Side-chain changes in a nanobody against a Rickettsiales head-tail adaptor protein

A lysine on one strand of the target, a head-tail adaptor protein from Rickettsiales, makes hydrogen bonds with three residues of the starting nanobody. Aromatic and aliphatic side chains form much of the surrounding site. Every structure and every effect on binding described here is computed rather than measured.

Target: MIKNFSEMNQRVNLFTHDKIYDQYGGYIIDWKEYIKIWAKKELLEEDIKSKKSDIKKQALYKFTIRHVQNISLPLKLQCNLDNYFVNQIKQDKQNKKYMVLFGKLYGE

Starting nanobody: QVQLQESGGGLVQAGGSLRLSCAASGSISSNDFMGWYRQAPGKQREFVAISVREGTFYAGSVKGRFTISRDNAKNTVYLQMNSLEPEDTAVYYCNVFQGISNYWGQGTQVTVSA

Folding the sequences together gives this model.
Amino acid sequence: MIKNFSEMNQRVNLFTHDKIYDQYGGYIIDWKEYIKIWAKKELLEEDIKSKKSDIKKQALYKFTIRHVQNISLPLKLQCNLDNYFVNQIKQDKQNKKYMVLFGKLYGE
Amino acid sequence: QVQLQESGGGLVQAGGSLRLSCAASGSISSNDFMGWYRQAPGKQREFVAISVREGTFYAGSVKGRFTISRDNAKNTVYLQMNSLEPEDTAVYYCNVFQGISNYWGQGTQVTVSA
């Protein structure tokens, strides 16, 4: 079973949020390209025994990348022309070489 | 567990406006994504708008016409839809993306007549 090296074979483009402020104290997110990096992409097998007719896989993905500094949520990630909203960053404090991003496809 | 209830859909003539509301039950923080998606007959569901913290983001086809807003105290997200066109006809779905959980409402029909 090939795990680490061969599984980090997806080229991703990571975008940080920039702000275009509105007059009400909020902002429109202006996604700015930050870094292109190799990632391991895994489809999460979330509990999708959702009731009823909704058996569609939830398109939730885990992207493992080498550590990247100066990023904060929300993030956008693009992989193979698909866009992902990223809502979690996990960093292993014992192994600072890697971090994990969790996201979903824009249409899901 | 989050449950979502949309309201505000209906029939409107082109050029008109509608305001959708989605009330969420359960625990939601300002850091969770709340948003709107839509599905027209014969098409795949598509992204419309999201709100997270104080930030918003829109699909290109609705930018400038639609405004998403959020009342965190009421766990409610709104979609103000102006300058509606027949191409906006769809079922509009409320969505909450929280951790690894992706919650959907039942949808509300919006029909824009010429």
């Amino acid at each position: 079973m090939i795990k680490n090296f061969s599984e980090m074979n997806q080229r991703v483009n990571l975008f940080t949020h920039d702000k275009i402020y509105d007059q009400y104290g909020g902002y429109i997110i202006d996604w700015k390209e930050y870094i292109k990096i190799w990632a391991k992409k895994e489809l999460l097998e979330e509990d999708i025994k959702s009731k009823k007719s909704d058996i569609k896989k939830q398109a939730l993905y885990k992207f493992t990348i080498r550590h990247v500094q100066n990023i904060s949520l929300p993030l956008k990630l693009q992989c193979n022309l698909d866009n992902y909203f990223v809502n979690q960053i996990k960093q292993d404090k014992q192994n600072k070489k890697y971090m994990v991003l969790f996201g979903k496809l824009y249409g899901e | 567990q989050v449950q979502l209830q949309e309201s505000g859909g209906g029939l409107v003539q082109a050029g008109g406006s509608l305001r959708l509301s989605c009330a969420a039950s359960g625990s939601i923080s300002s850091n969770d994504f709340m948003g709107w998606y839509r599905q027209a007959p014969g098409k795949q569901r598509e992204f419309v708008a999201i709100s997270v913290r104080e930030g918003t983001f829109y699909a290109g086809s609705v930018k400038g016409r639609f405004t998403i807003s959020r009342d965190n105290a009421k766990n409610t997200v709104y979609l103000q839809m102006n300058s509606l066109e027949p191409e906006d006809t769809a079922v509009y779905y409320c969505n909450v993306f929280q951790g690894i959980s992706n919650y959907w409402g039942q949808g509300t029909q919006v029909t824009v007549s010429a």

Numbering runs sequentially along each chain, not by an antibody scheme. The lysine is target Lys104, and its binder partners are framework Tyr37 and, in the CDR3 loop, Asn95 and Asn102. Each variant is made from and compared with the reference, the best design so far.

1. Going by the prediction, would I regret ordering G55L? Result: Probably; predicted binding gets far worse. Binder Gly55, in CDR2, only grazes target Tyr27 and Ile29, while its neighbours form backbone hydrogen bonds with that strand. With leucine, no reliable binding pose emerges. The loop may need glycine's small size or backbone freedom to lie along the strand.

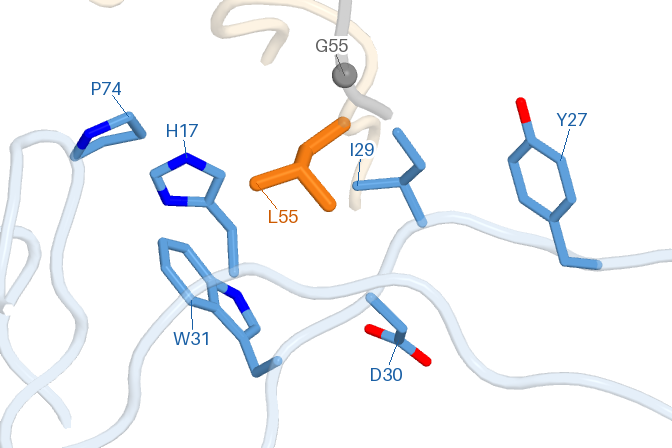
G55L near target Tyr27 and Ile29, with the old residue gray, the new side chain orange and target residues blue. Only one of the repeated predictions is pictured each time, with dashes for its possible hydrogen bonds; the text follows the consensus of the predictions, so the two can differ.

2. True or false: the F97S variant and the reference are expected to bind about equally? Result: False; the variant is predicted to bind far worse. Binder Phe97, in CDR3, rests against target Leu60, Asn87, Gly103 and Lys104. The serine variant cannot be placed with confidence, plausibly because a small polar group leaves this patch uncovered.

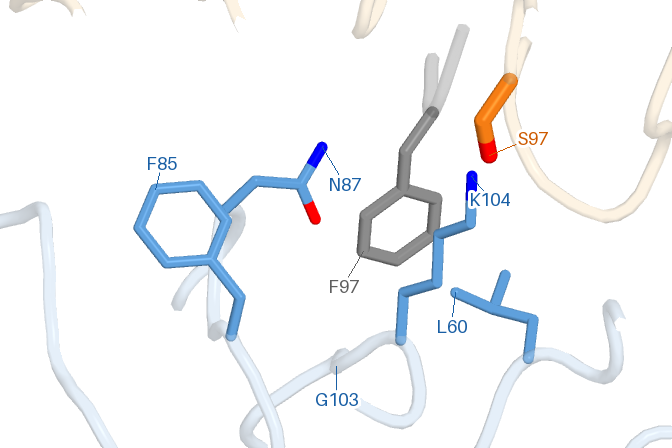
F97S among target Leu60, Asn87, Gly103 and Lys104.

3. Is the computed effect of F97V on affinity enhancing, neutral or detrimental? Result: Strongly detrimental. Valine keeps binder position 97 nonpolar, but it is short and branched where the ring spans from target Leu60 to Asn87. No dependable pose remains, suggesting that hydrophobicity alone is not enough.

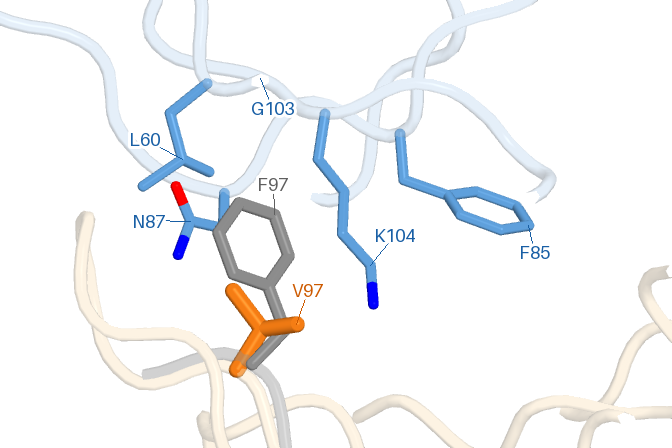
F97V laid onto the reference pose, with target Leu60, Phe85 and Asn87.

4. Would the F97M variant be expected to bind less well than the reference? Result: Yes, far less well. Methionine offers more reach than valine toward target Leu60 and Lys104, yet the complex is again uncertain. Together, the three replacements suggest that this patch suits a broad, rigid ring.

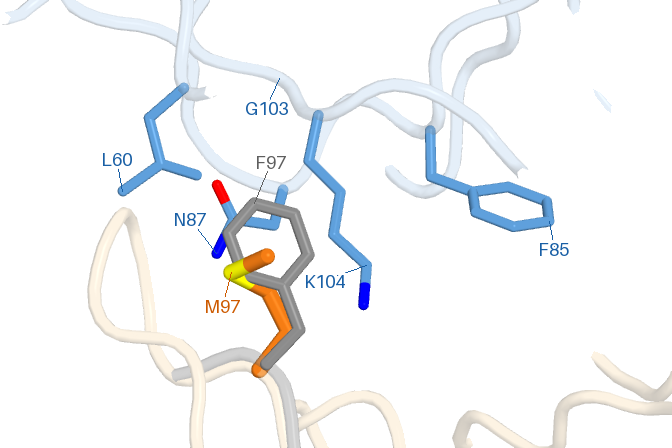
F97M laid onto the reference pose, with target Leu60, Gly103 and Lys104.

5. Is predicted binding lost with E54Q? Result: Yes, it declines sharply. Binder Glu54, in CDR2, lies against target Tyr27 and shares a backbone hydrogen bond with it. Glutamine removes the charge but could in principle keep both contacts, so they do not explain why the variant lacks a convincing pose.

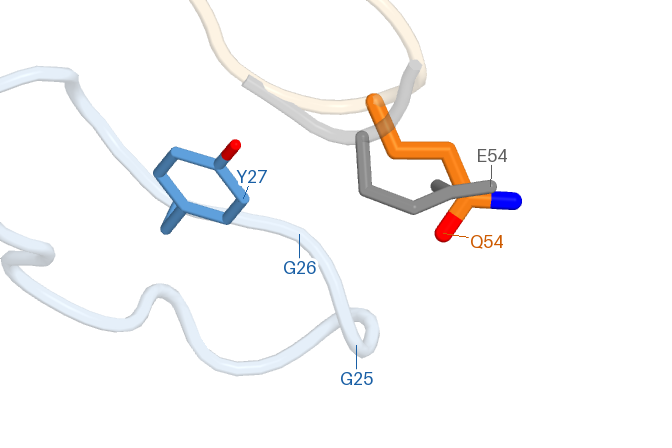
E54Q laid onto the reference pose, beside target Gly25, Gly26 and Tyr27.

6. Is N102L a change I would regret, judging by modelled binding? Result: Probably; it gets much worse. Binder Asn102 hydrogen-bonds to target Lys104. Leucine is similar in size but has no oxygen to accept that bond, which may be why no trustworthy pose is found.

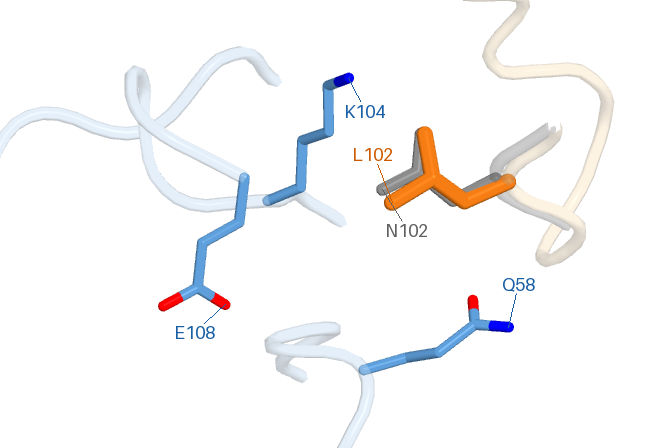
N102L laid onto the reference pose, with target Gln58, Lys104 and Glu108.

7. The claim is that F33W leaves predicted binding about the same. True or false? Result: False; it is far worse. Binder Phe33, in CDR1, nestles among target Pro74, Phe85, Val86 and Asn87. Tryptophan's double ring may be too large for this space, though the variant's placement is too uncertain to tell.

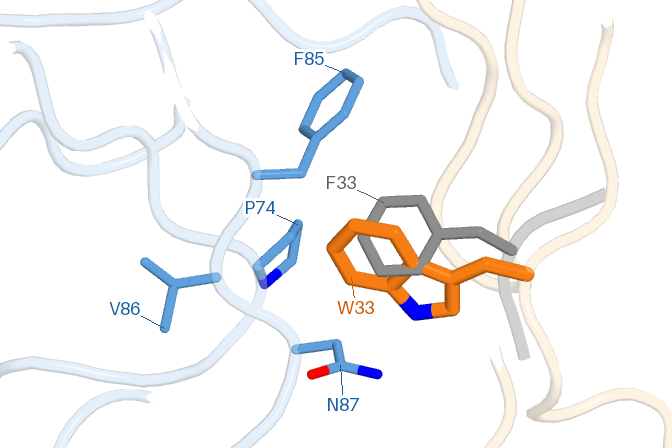
F33W among target Pro74, Phe85, Val86 and Asn87.

8. How would you classify I50W for modelled affinity: enhancing, neutral or detrimental? Result: Detrimental. Binder Ile50, in CDR2, touches target Phe85; tryptophan keeps that contact and also reaches Lys104. Binder Tyr37 gains packing and a hydrogen bond with target Glu108, and binder Asn102 meets target Gln58. The added contacts bring no net benefit, perhaps because the bulky ring crowds the interface.

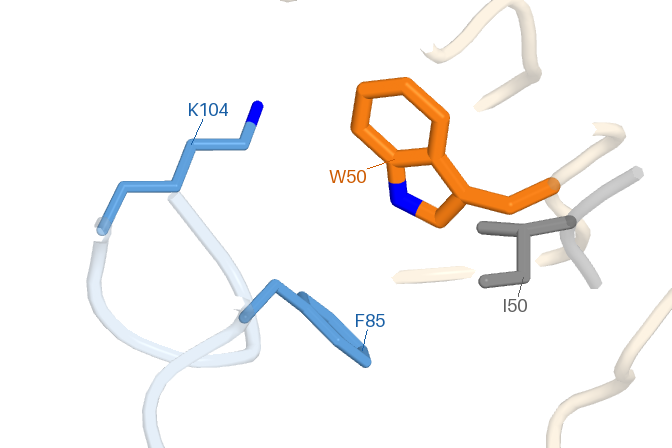
I50W beside target Phe85 and Lys104.

9. Is the F33R variant predicted to bind less well than the reference? Result: Yes, much less well. Arginine puts a flexible, charged chain where the binder's ring meets target Pro74, Phe85 and Val86, and no clear pose results. Taken with F33W, this suggests that both size and nonpolar character matter here.

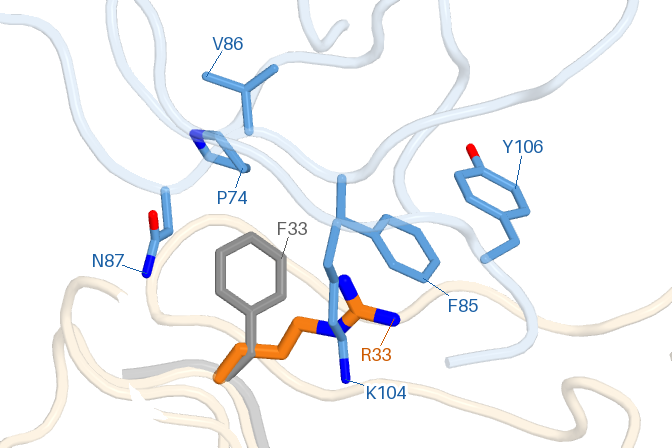
F33R laid onto the reference pose, near target Pro74, Phe85, Val86 and Asn87.

10. Does N102F cost binding in the prediction? Result: Yes, a great deal. Like leucine, phenylalanine cannot replace the hydrogen bond from binder Asn102 to target Lys104, and the complex is poorly defined. A nonpolar side chain seems ill suited beside this charged group.

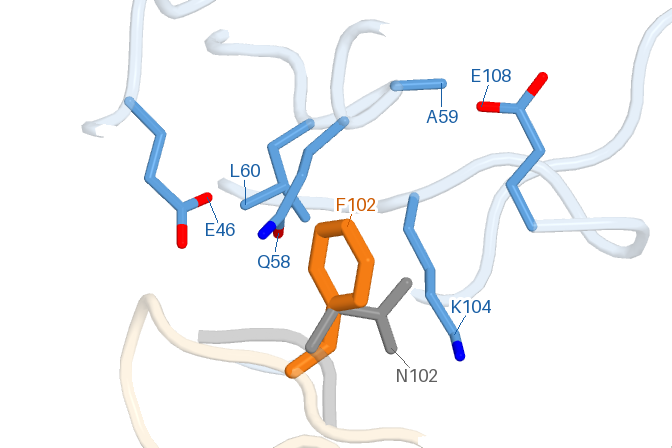
N102F laid onto the reference pose, near target Gln58, Leu60 and Lys104.

11. Would the computed binding make me regret ordering I100L? Result: No, it improves. At this CDR3 position, isoleucine and leucine both lean on target Phe102. The partner is unchanged, so the contacts do not explain the gain, although moving the branch point may ease the fit against the ring. I100L is carried forward into the reference.

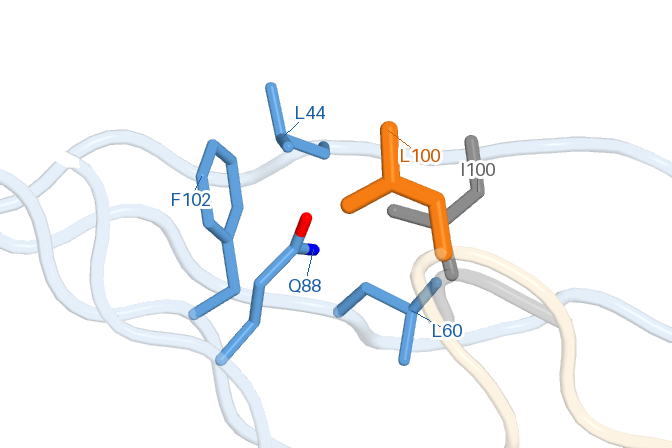
I100L with target Leu44, Leu60, Gln88 and Phe102.

12. True or false: the N102D variant and the new reference have about equal predicted binding? Result: False; the variant does better. In this reference, binder Asn102 touches and hydrogen-bonds to target Lys104 and Gln58, the latter through its own backbone. Aspartate gives up Gln58 but stays against Lys104 and forms a salt bridge. Binder Tyr37 loses its hydrogen bond to the target Tyr106 backbone and its contact with Gly107, while binder Trp104 leaves target Glu108. The charge pairing apparently outweighs these losses, and the reference becomes I100L/N102D.

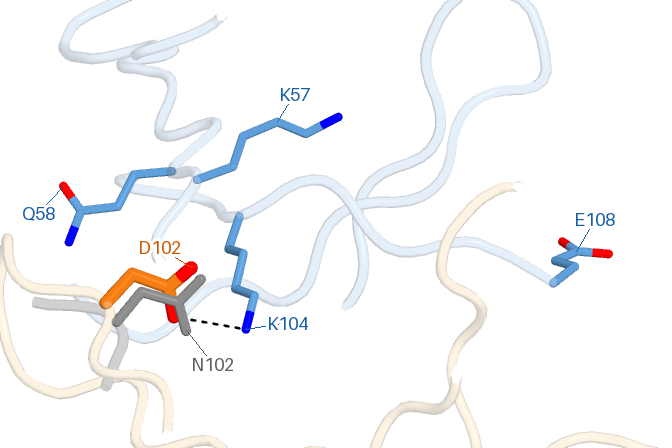
N102D with target Lys57, Gln58, Lys104 and Glu108.

13. Is I50F enhancing, neutral or detrimental for expected affinity? Result: Detrimental. Phenylalanine keeps the isoleucine's contact with target Phe85 and adds Ile29, but binder Tyr37 loses its hydrogen bond to target Lys104. As with tryptophan, an aromatic ring here may unsettle the fit of neighbouring residues.

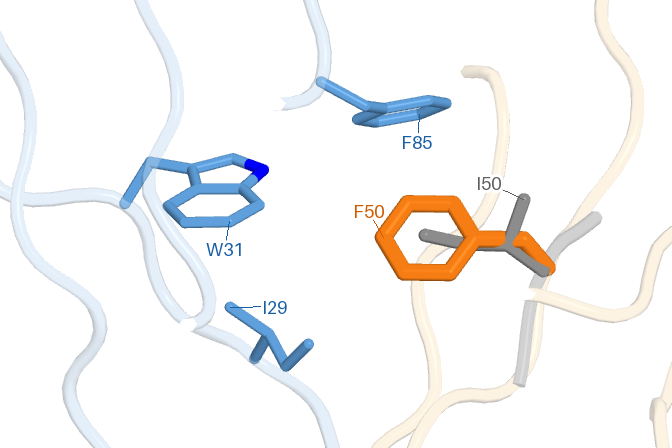
I50F beside target Ile29, Trp31 and Phe85.

14. Would the D102E variant bind less well than the reference, as modelled? Result: Yes, by a wide margin. Glutamate keeps the charge that pairs binder Asp102 with target Lys104 but is one carbon longer, and it yields no reliable pose. The salt bridge probably depends on reach as well as charge.

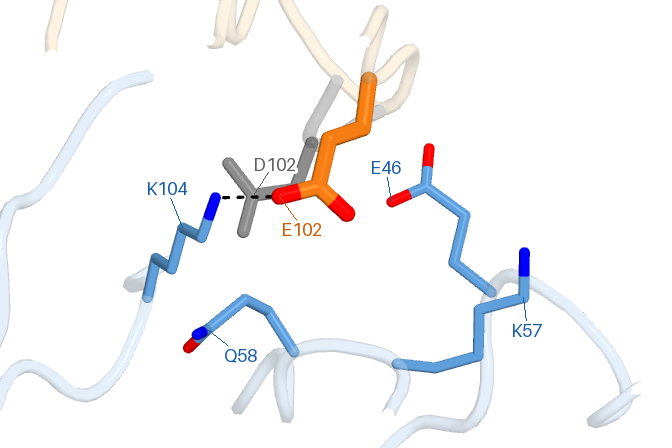
D102E with target Glu46, Lys57, Gln58 and Lys104.

15. Is any computed binding lost with L100V? Result: Yes, it declines. Valine still touches target Phe102, and binder framework Arg45 gains a hydrogen bond to the target Lys56 backbone. The contacts leave the cause unclear, but the shorter side chain may cover the ring less fully than leucine.

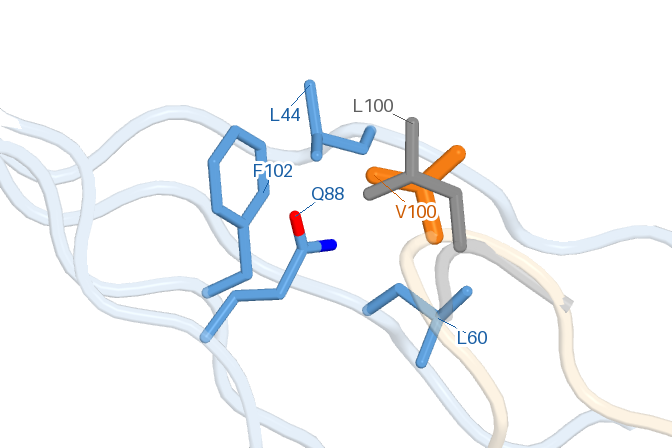
L100V with target Leu44, Leu60, Gln88 and Phe102.

16. Is G99D an order I would regret, on predicted binding alone? Result: Probably; it gets far worse. The backbone of binder Gly99, in CDR3, hydrogen-bonds to target Asn87 and Gln88. With aspartate, the nanobody has no well-defined placement. An added side chain may obstruct this close approach or alter the turn.

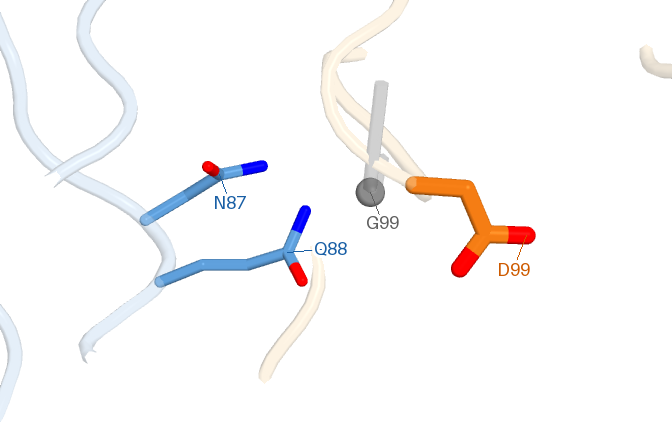
G99D laid onto the reference pose, beside target Asn87 and Gln88.

17. The claim is that the F57L variant matches the reference in modelled binding. True or false? Result: False; it does worse. Binder Phe57, in CDR2, sits against target Trp31, Phe85 and Tyr106. Leucine reaches all three, plus Ile29, but probably fits this aromatic cluster less well than a flat ring does.

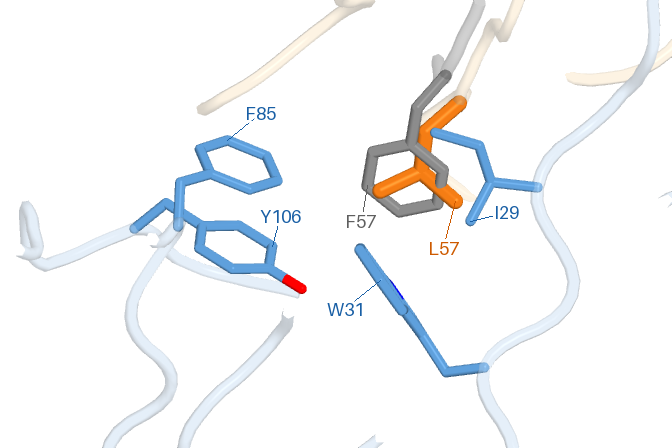
F57L among target Ile29, Trp31, Phe85 and Tyr106.

18. Which describes the predicted effect of F57W on affinity: enhancing, neutral or detrimental? Result: Detrimental. Tryptophan also keeps the three aromatic partners and adds target Ile29, while binder Arg45 meets target Lys56. No lost contact explains the decline. Since smaller and larger replacements both fall short, the cluster may favor phenylalanine's shape.

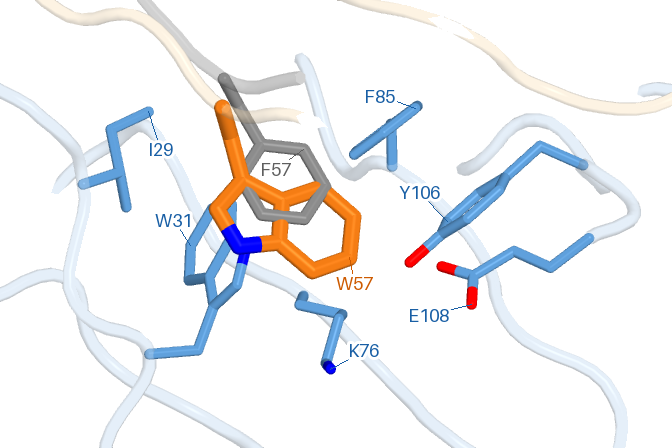
F57W among target Ile29, Trp31, Phe85 and Tyr106.

19. Should we expect the G55A variant to bind less well than the reference? Result: Yes, it is predicted to bind far less well. Binder Gly55 hardly meets target Tyr27 and Ile29, yet adding just a methyl group leaves no credible pose. Together with G55L, this points to a backbone shape or tight spacing that suits glycine.

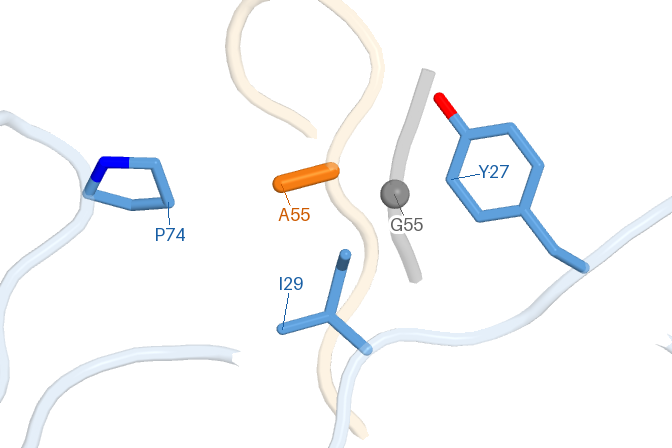
G55A near target Tyr27, Ile29 and Pro74.

The best design overall is I100L/N102D. It is predicted to bind better than the starting nanobody, and its interface is modelled with moderate confidence.

Final nanobody: QVQLQESGGGLVQAGGSLRLSCAASGSISSNDFMGWYRQAPGKQREFVAISVREGTFYAGSVKGRFTISRDNAKNTVYLQMNSLEPEDTAVYYCNVFQGLSDYWGQGTQVTVSA

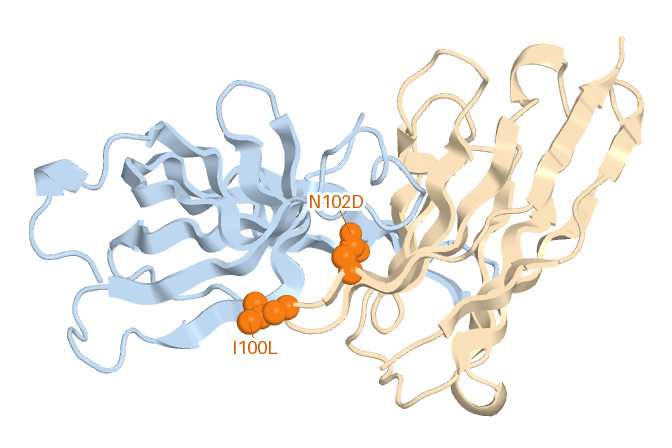
The final complex, with the target pale blue, the binder pale orange and the I100L/N102D side chains as orange spheres.

Against this target, the predictions favor polar partners around Lys104: a short, negative aspartate at binder position 102, alongside hydrogen bonds from binder Tyr37 and Asn95. They favor leucine at binder position 100 against target Phe102. Around target Phe85, they prefer phenylalanine at binder positions 33, 57 and 97 and isoleucine at 50. Binder Phe47 also meets that ring, and binder Thr56 pairs its backbone with target Tyr27 and Ile29, although these two, like Tyr37 and Asn95, are not varied here.

The predictions also favor keeping binder Gly55, Gly99 and Glu54, where the loops run close to target strands. They argue against nonpolar or longer side chains at 102, aromatic rings at 50, valine at 100, and replacing the three tested phenylalanines. Extra contacts alone are a poor guide, since several variants touch more of the target yet are predicted to bind less well.